A nanobody against arsenate reductase from Actinocatenispora sera

A proline set within a helix marked our site on arsenate reductase from Actinocatenispora sera. A leucine lay beside it, and acidic residues and arginines lay beyond.

The target sequence: MTSWVPGACTLPTVDQPLRQAEFDDVFAESGRCVERTADTAVRVEFEPAAAVAARLADLAMRECSCCSFFGFTLRMSDGRLLLDVEVPAAHLPVLDALAARATSAIPGARA

The starting nanobody, our binder: DVQLVESGGGLVQPGGSLRLSCAASESSVRIRSAAWYRQGPGEQRELVAVISLRGDTFYADSVKGRFTISRDNAKNMVYLLMSNLRPEDTAVYYCNRHDNGPWGQGTQVTVSS

Computed backbone of the complex, before any changes:
């Protein structure tokens, strides 16, 4: 299982496996698809429910407070719930790992 | 926010075993991913084990091979089976759904000869 390591954070990778599991849970339970929107950006679409949006906002804020290089955008419009994740080019492996975990966790998102 | 409630702690001799239990304080709250942490006297809280909703597990090196985290989704419970306990395992043990809190009261495990 590939994990992202917060290079700018003070916590070792071994100390964040619950956070990774929390992301995996929301991907598996509520994720619909994953798209690479640019070399440095990924978009994940979720079930458009208020509880899902609240979980995503909480997770994104906790990840940003640990790893300041993440850019998260949560868009709620047109009956869709979208999470955009952006990183600087120097952190592409972190984005790659996140995208791989989302693809692995979301049913039917392989390929 | 809903706290998880820890139980099953106690006094045990080195080499002994205990099973800790973790339940939600509200029956309507589903435990998804969860983890056990522990905090010894004067120490910072440290991660012990994680279990994902799907059952994937992670263990700190200090407990690997001795502790087993498990879940019973029908009962909405998470467990920590601790075997071959050592004095350094003495701590208050906490379970949590999130890596930043809120924290329950915990359950004391004391390993003493």
């Amino acid at each position: 299982m590939t994990s992202w390591v917060p290079g700018a954070c003070t916590l070792p990778t071994v100390d964040q496996p619950l956070r990774q599991a929390e992301f995996d849970d929301v991907f598996a339970e509520s994720g619909r698809c994953v798209e690479r929107t640019a070399d440095t950006a990924v978009r994940v679409e979720f079930e458009p429910a208020a509880a899902v949006a609240a979980r995503l906002a909480d997770l994104a804020m906790r990840e940003c407070s640990c790893c300041s290089f993440f850019g998260f955008t949560l868009r709620m419009s047109d009956g869709r719930l979208l999470l955009d994740v952006e990183v600087p080019a120097a952190h592409l492996p972190v984005l790659d790992a996140l995208a791989a975990r989302a693809t692995s966790a979301i049913p039917g998102a392989r390929a | 926010d809903v706290q998880l409630v820890e139980s099953g702690g106690g006094l045990v001799q080195p080499g002994g075993s205990l099973r800790l239990s973790c339940a939600a304080s509200e029956s309507s709250v589903r435990i998804r991913s969860a983890a056990w942490y522990r905090q010894g006297p004067g120490e910072q809280r440290e991660l012990v084990a994680v279990i994902s909703l799907r059952g994937d597990t992670f263990y700190a090196d200090s407990v690997k091979g001795r502790f087993t985290i498990s879940r019973d989704n029908a009962k909405n419970m998470v467990y920590l089976l601790m075997s071959n306990l050592r004095p350094e395992d003495t701590a208050v043990y906490y379970c949590n759904r999130h890596d930043n809190g809120p924290w329950g009261q915990g359950t004391q495990v004391t390993v003493s000869s």

Residues were numbered sequentially along each chain, without an antibody numbering scheme. All structures were computed, and every statement about binding was a prediction drawn from them, with nothing measured.

Trial 1. Changing the binder from S to A at position 33 and L to I at position 53 was predicted to be tolerated, with no real gain. In CDR1, A33 gave up the serine's side-chain hydrogen bonds to target A21 and D25 but kept its backbone bond to D25. In CDR2, I53 met target D25 and E29 much as leucine had. The starting design stayed.

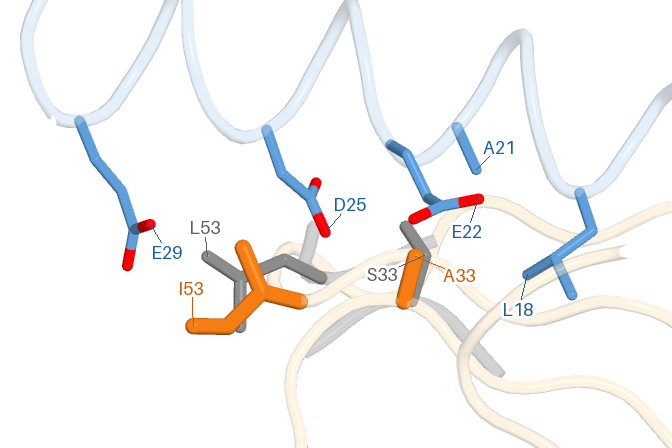
S to A at position 33 and L to I at position 53, with old side chains gray, new ones orange, and target residues including A21, D25 and E29 blue. In every panel, a dashed line is a polar contact in that particular model; a bond that most other predictions lack is treated as absent in the text.

Trial 2. Together, R to W at position 32, V to I at position 50, L to F at position 53 and F to L at position 58 were predicted to weaken binding greatly. Binder R32 had formed a salt bridge with target E29, which binder L53 also touched, while binder V50 and F58 had rested on the target's proline, P17. The variant could not be placed reliably, so its contacts were unknown, and it was dropped.

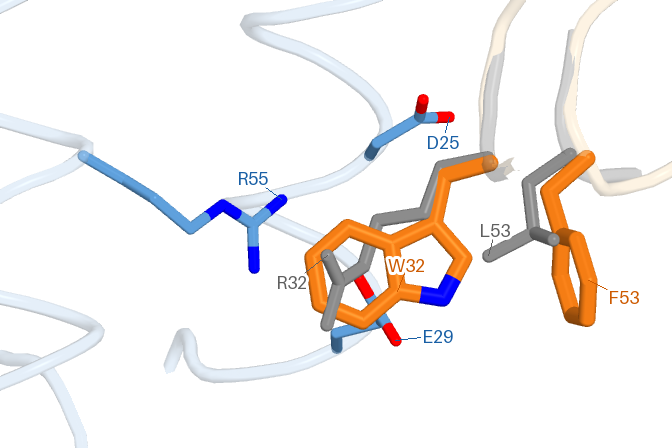
R to W at position 32 and L to F at position 53, with target D25, E29 and R55.

Trial 3. The edits R to A at position 54 and D to T at position 99 were predicted to impair binding. Binder R54 had only grazed the target, but D99, in CDR3, had made salt bridges with target R19 and R62. Threonine hydrogen-bonded to target E22 instead. Losing the charge beside those arginines was a plausible cost, though the edits were not separated. Neither was kept.

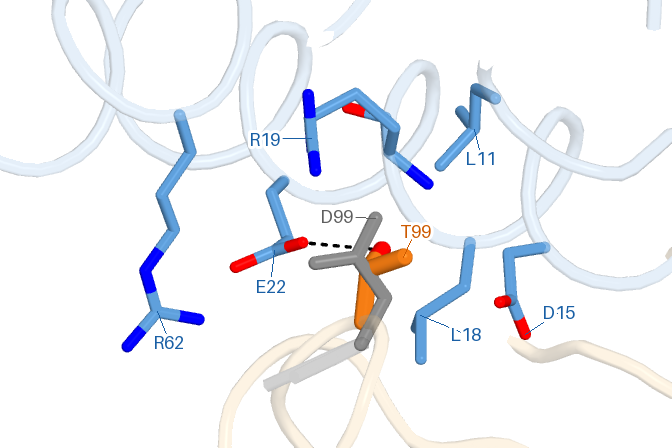
D to T at position 99, near target D15, R19, E22 and R62.

Trial 4. Combining S to A at position 33 with S to N at position 52 was predicted to strengthen binding. Binder A33 again lay against target A21 and E22, and N52 settled onto target A21, which the shorter serine had hardly reached. Closer packing around that small alanine may have helped, although neither edit was tried alone. This became the best design so far.

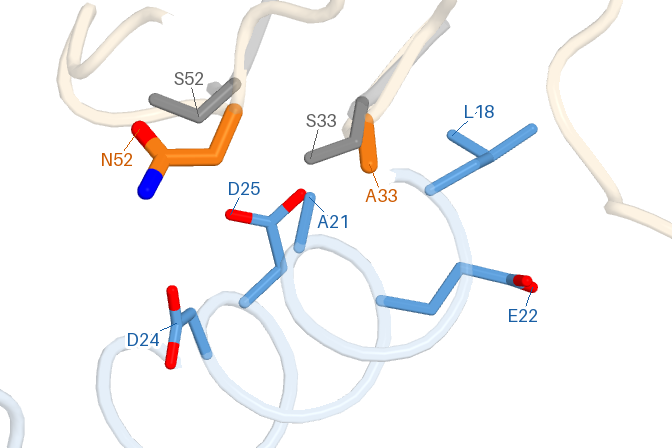
S to A at position 33 and S to N at position 52, with target A21, E22, D24 and D25.

Trial 5. With L to Q at position 53 and F to N at position 58, binding was predicted to weaken sharply. The binder's leucine had leaned on target E29, and its phenylalanine on target P17. Polar amides may have replaced those nonpolar surfaces poorly, but no dependable model of the complex emerged to show it. Both edits were discarded.

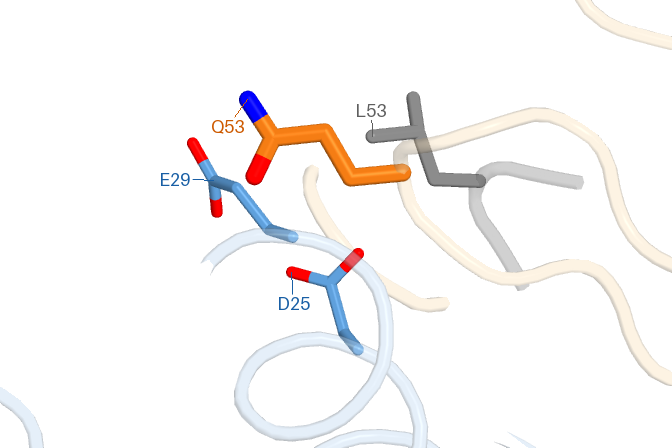
L to Q at position 53, beside target D25 and E29.

Trial 6. The set of A to V at position 34, G to S at position 55, D to E at position 99 and G to A at position 101 was predicted to stabilize the complex. Binder E99 preserved the salt bridges to target R19 and R62, V34 only brushed target L18, and binder positions 55 and 101 made no lasting contact. Some contacts even disappeared, including the hydrogen bond from binder H98 to target E22, so the interface offered no clear explanation. Replacing glycines might have stiffened the loops. All four edits were carried forward.

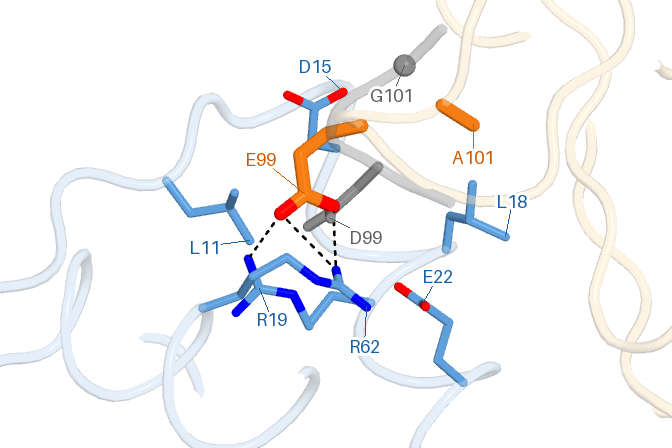
D to E at position 99 and G to A at position 101, with target D15, R19 and R62.

Trial 7. In CDR3, R to K at position 97 and H to R at position 98 were predicted to improve binding. Binder K97, like the arginine before it, skimmed target L18 and E22. Binder R98 lay against target R62 as histidine had, now bringing like charges together. Arginines can stack through their flat ends, which may have helped, but the contacts did not settle the cause. Both edits joined the best design so far.

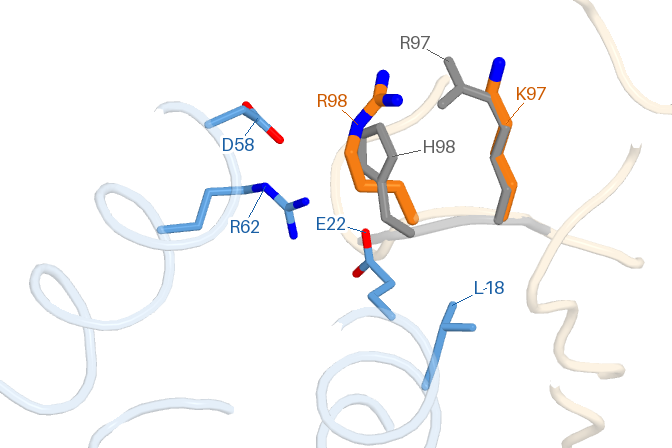
R to K at position 97 and H to R at position 98, near target L18, E22, D58 and R62.

Trial 8. Making R to T at position 32, V to A at position 50, L to W at position 53 and R to G at position 54 was predicted to be severely damaging. The replaced side chains had contacted target P17, L18, D25 and E29, and binder R54 had by now reached target A28, A105 and the backbone of S104. With no trustworthy placement, no single loss could be blamed. The variant was set aside.

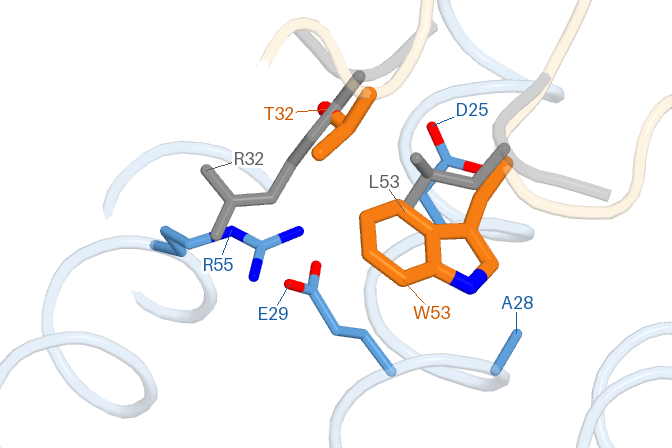
R to T at position 32 and L to W at position 53, with target D25, A28, E29 and R55.

Trial 9. The pair V to T at position 50 and F to S at position 58 was predicted to destabilize the complex greatly. Binder V50 had covered target P17 and L18, and F58 had covered target M1 and P17. Small hydroxyl-bearing side chains probably suited this greasy patch poorly, although the variant's position remained uncertain. Valine and phenylalanine stayed.

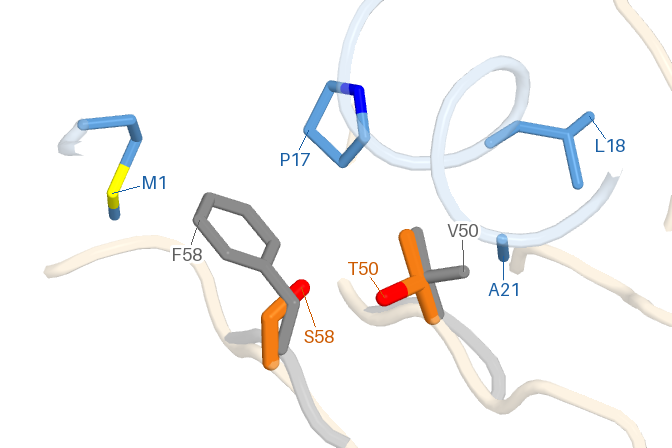
V to T at position 50 and F to S at position 58, with target M1, P17 and L18.

Trial 10. Taken together, A to R at position 33, N to R at position 52, E to Q at position 99 and N to E at position 100 were predicted to impair binding severely. Binder A33 and N52 had fitted against target A21, with N52 now also hydrogen-bonding to target D24. Arginines may have crowded that spot, while glutamine removed the charge that had paired with target R19 and R62. No reliable arrangement was found, and nothing was retained.

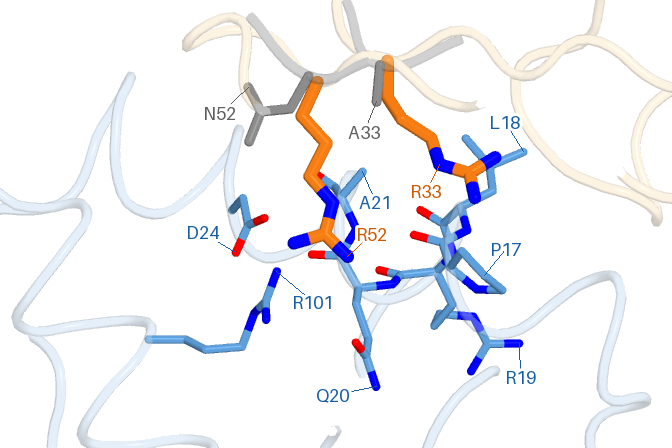
A to R at position 33 and N to R at position 52, with target L18, A21 and D24.

Trial 11. Swapping V to I at position 34 and Y to L at position 59 was predicted to leave binding about the same. Binder position 34 still only brushed target L18, and position 59 held no steady contact either way, which fitted the neutral result. The best design so far was unchanged.

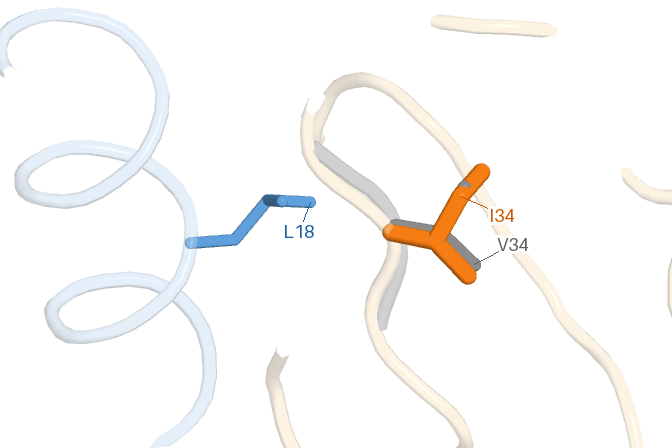
V to I at position 34, beside target L18.

Trial 12. The combination of V to F at position 34, R to T at position 54, R to K at position 98 and E to H at position 99 was predicted to weaken binding greatly. Binder K98 gained a salt bridge to target D58, but H99 traded the bridges to target R19 and R62 for hydrogen bonds to D15 and E22. Binder T54 let go of target A28, S104 and A105, and binder N52 lost target D24. The losses apparently outweighed the gains, and the edits were dropped.

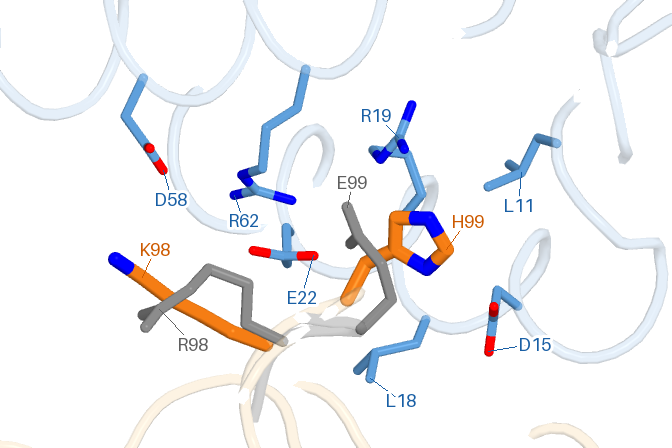
R to K at position 98 and E to H at position 99, near target D15, R19, D58 and R62.

Trial 13. Changing R to S at position 32 and L to K at position 53 was predicted to destabilize the complex. The salt bridge to target E29 passed from binder position 32 to K53, but the packing supplied by arginine and leucine went, as did hydrogen bonds to target D24 and S104. A charge pair alone seemed insufficient here. Neither edit was adopted.

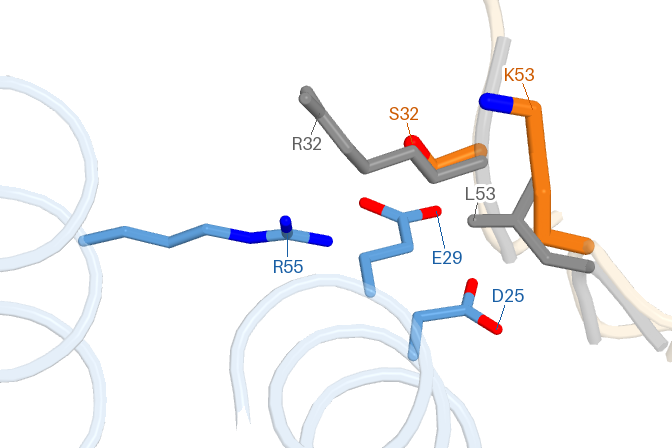
R to S at position 32 and L to K at position 53, with target D25, E29 and R55.

Trial 14. The edits L to G at position 53 and K to E at position 97 were predicted to be damaging. Binder G53 kept the backbone hydrogen bond to target D25 but had no side chain to lay across D25 and E29. Binder E97 made little contact, though it put an acid near target E22. Either could have mattered, and both were left behind.

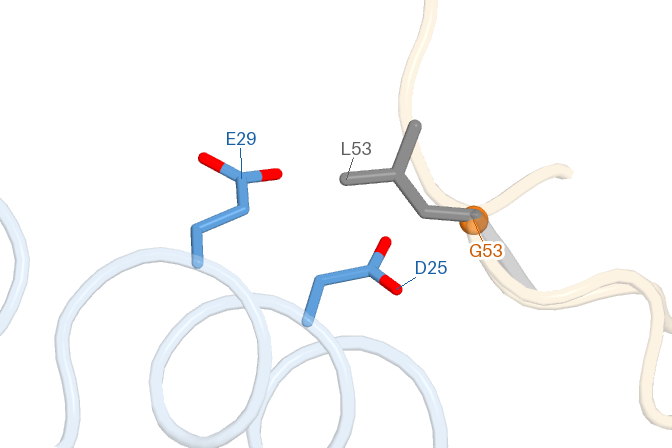
L to G at position 53, beside target D25 and E29.

Trial 15. With A to V at position 33 and R to Q at position 98, binding was predicted to weaken sharply. Binder V33 touched target L18, A21 and D25 but lost the backbone hydrogen bond to D25, while binder N52 lost its contact with target A21 and its bond to D24. Binder Q98 still met target R62. The branched valine may have wedged the surfaces apart, though it was not tested alone. The pair was discarded.

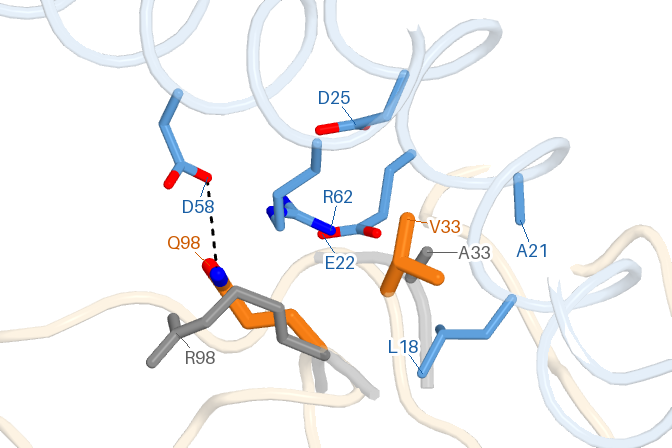
A to V at position 33 and R to Q at position 98, with target L18, A21, D25 and R62.

Trial 16. Introducing R to D at position 32, A to F at position 35, Y to M at position 59 and R to I at position 98 was predicted to be highly damaging. The modelled binder moved elsewhere, with F35 on target A53, L74 and M76, and D32 by target S77 and D78. An acid facing target E29 and a bulky ring facing target L18 may have disfavored the original fit. None of these edits was kept.

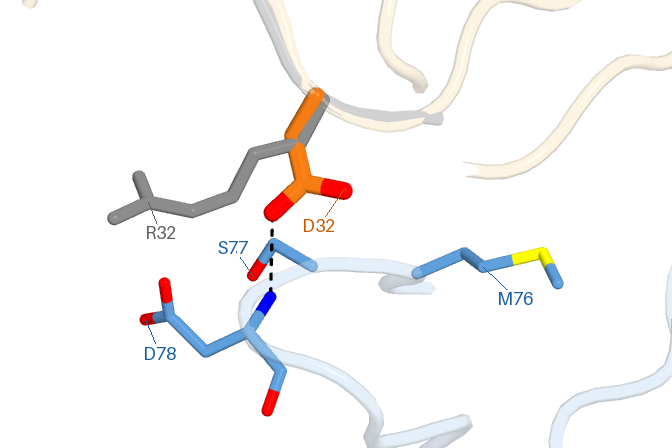
R to D at position 32, with target M76, S77 and D78.

Trial 17. Reverting V to A at position 34 and R to H at position 98 was predicted to impair binding. Binder A34 still grazed target L18, and H98 still met target R62, so the local contacts explained little. Farther off, the binder's framework residue Y37 lost a hydrogen bond to the backbone of target V14. Valine and arginine were retained.

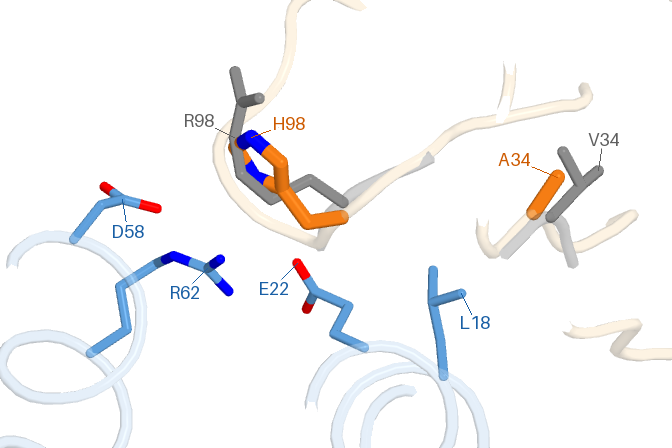
V to A at position 34 and R to H at position 98, near target L18, E22 and R62.

The overall best was therefore the design from trial 7, which was predicted to bind far more strongly than the start. It carried A33 and N52 from trial 4, V34, S55, E99 and A101 from trial 6, and K97 and R98 from trial 7.

Its sequence: DVQLVESGGGLVQPGGSLRLSCAASESSVRIRAVAWYRQGPGEQRELVAVINLRSDTFYADSVKGRFTISRDNAKNMVYLLMSNLRPEDTAVYYCNKRENAPWGQGTQVTVSS

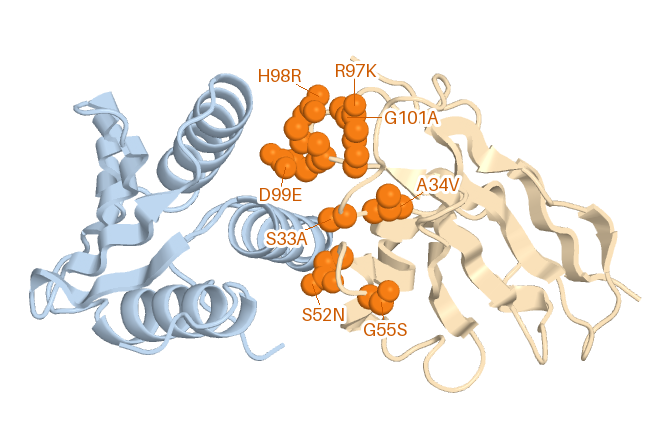
The whole final complex, with the target pale blue, the binder pale orange and side chains that differ from the start as orange spheres.

So what did this target want? The predictions favored nonpolar cover for target P17 and L18, supplied by binder A35, L47, V50 and F58, with Y37 reaching target V14. Around target A21, D24 and D25, they favored a small residue at binder position 33 together with asparagine at 52, and backbone hydrogen bonds to D25 from positions 33 and 53. Binder R32 and L53 provided charge and packing at target E29, and binder R54 extended to target S104 and A105. Facing target R19 and R62, the predictions favored an acid at binder position 99, accompanied by K97 and R98.

Because edits came in groups, the cautions remained inferences. The predictions ran against polar replacements at binder positions 50 and 58, added bulk at 33 or 35, loss of the arginines at 32 and 54, departures from a leucine-like side chain at 53, and removal of the negative charge at 99.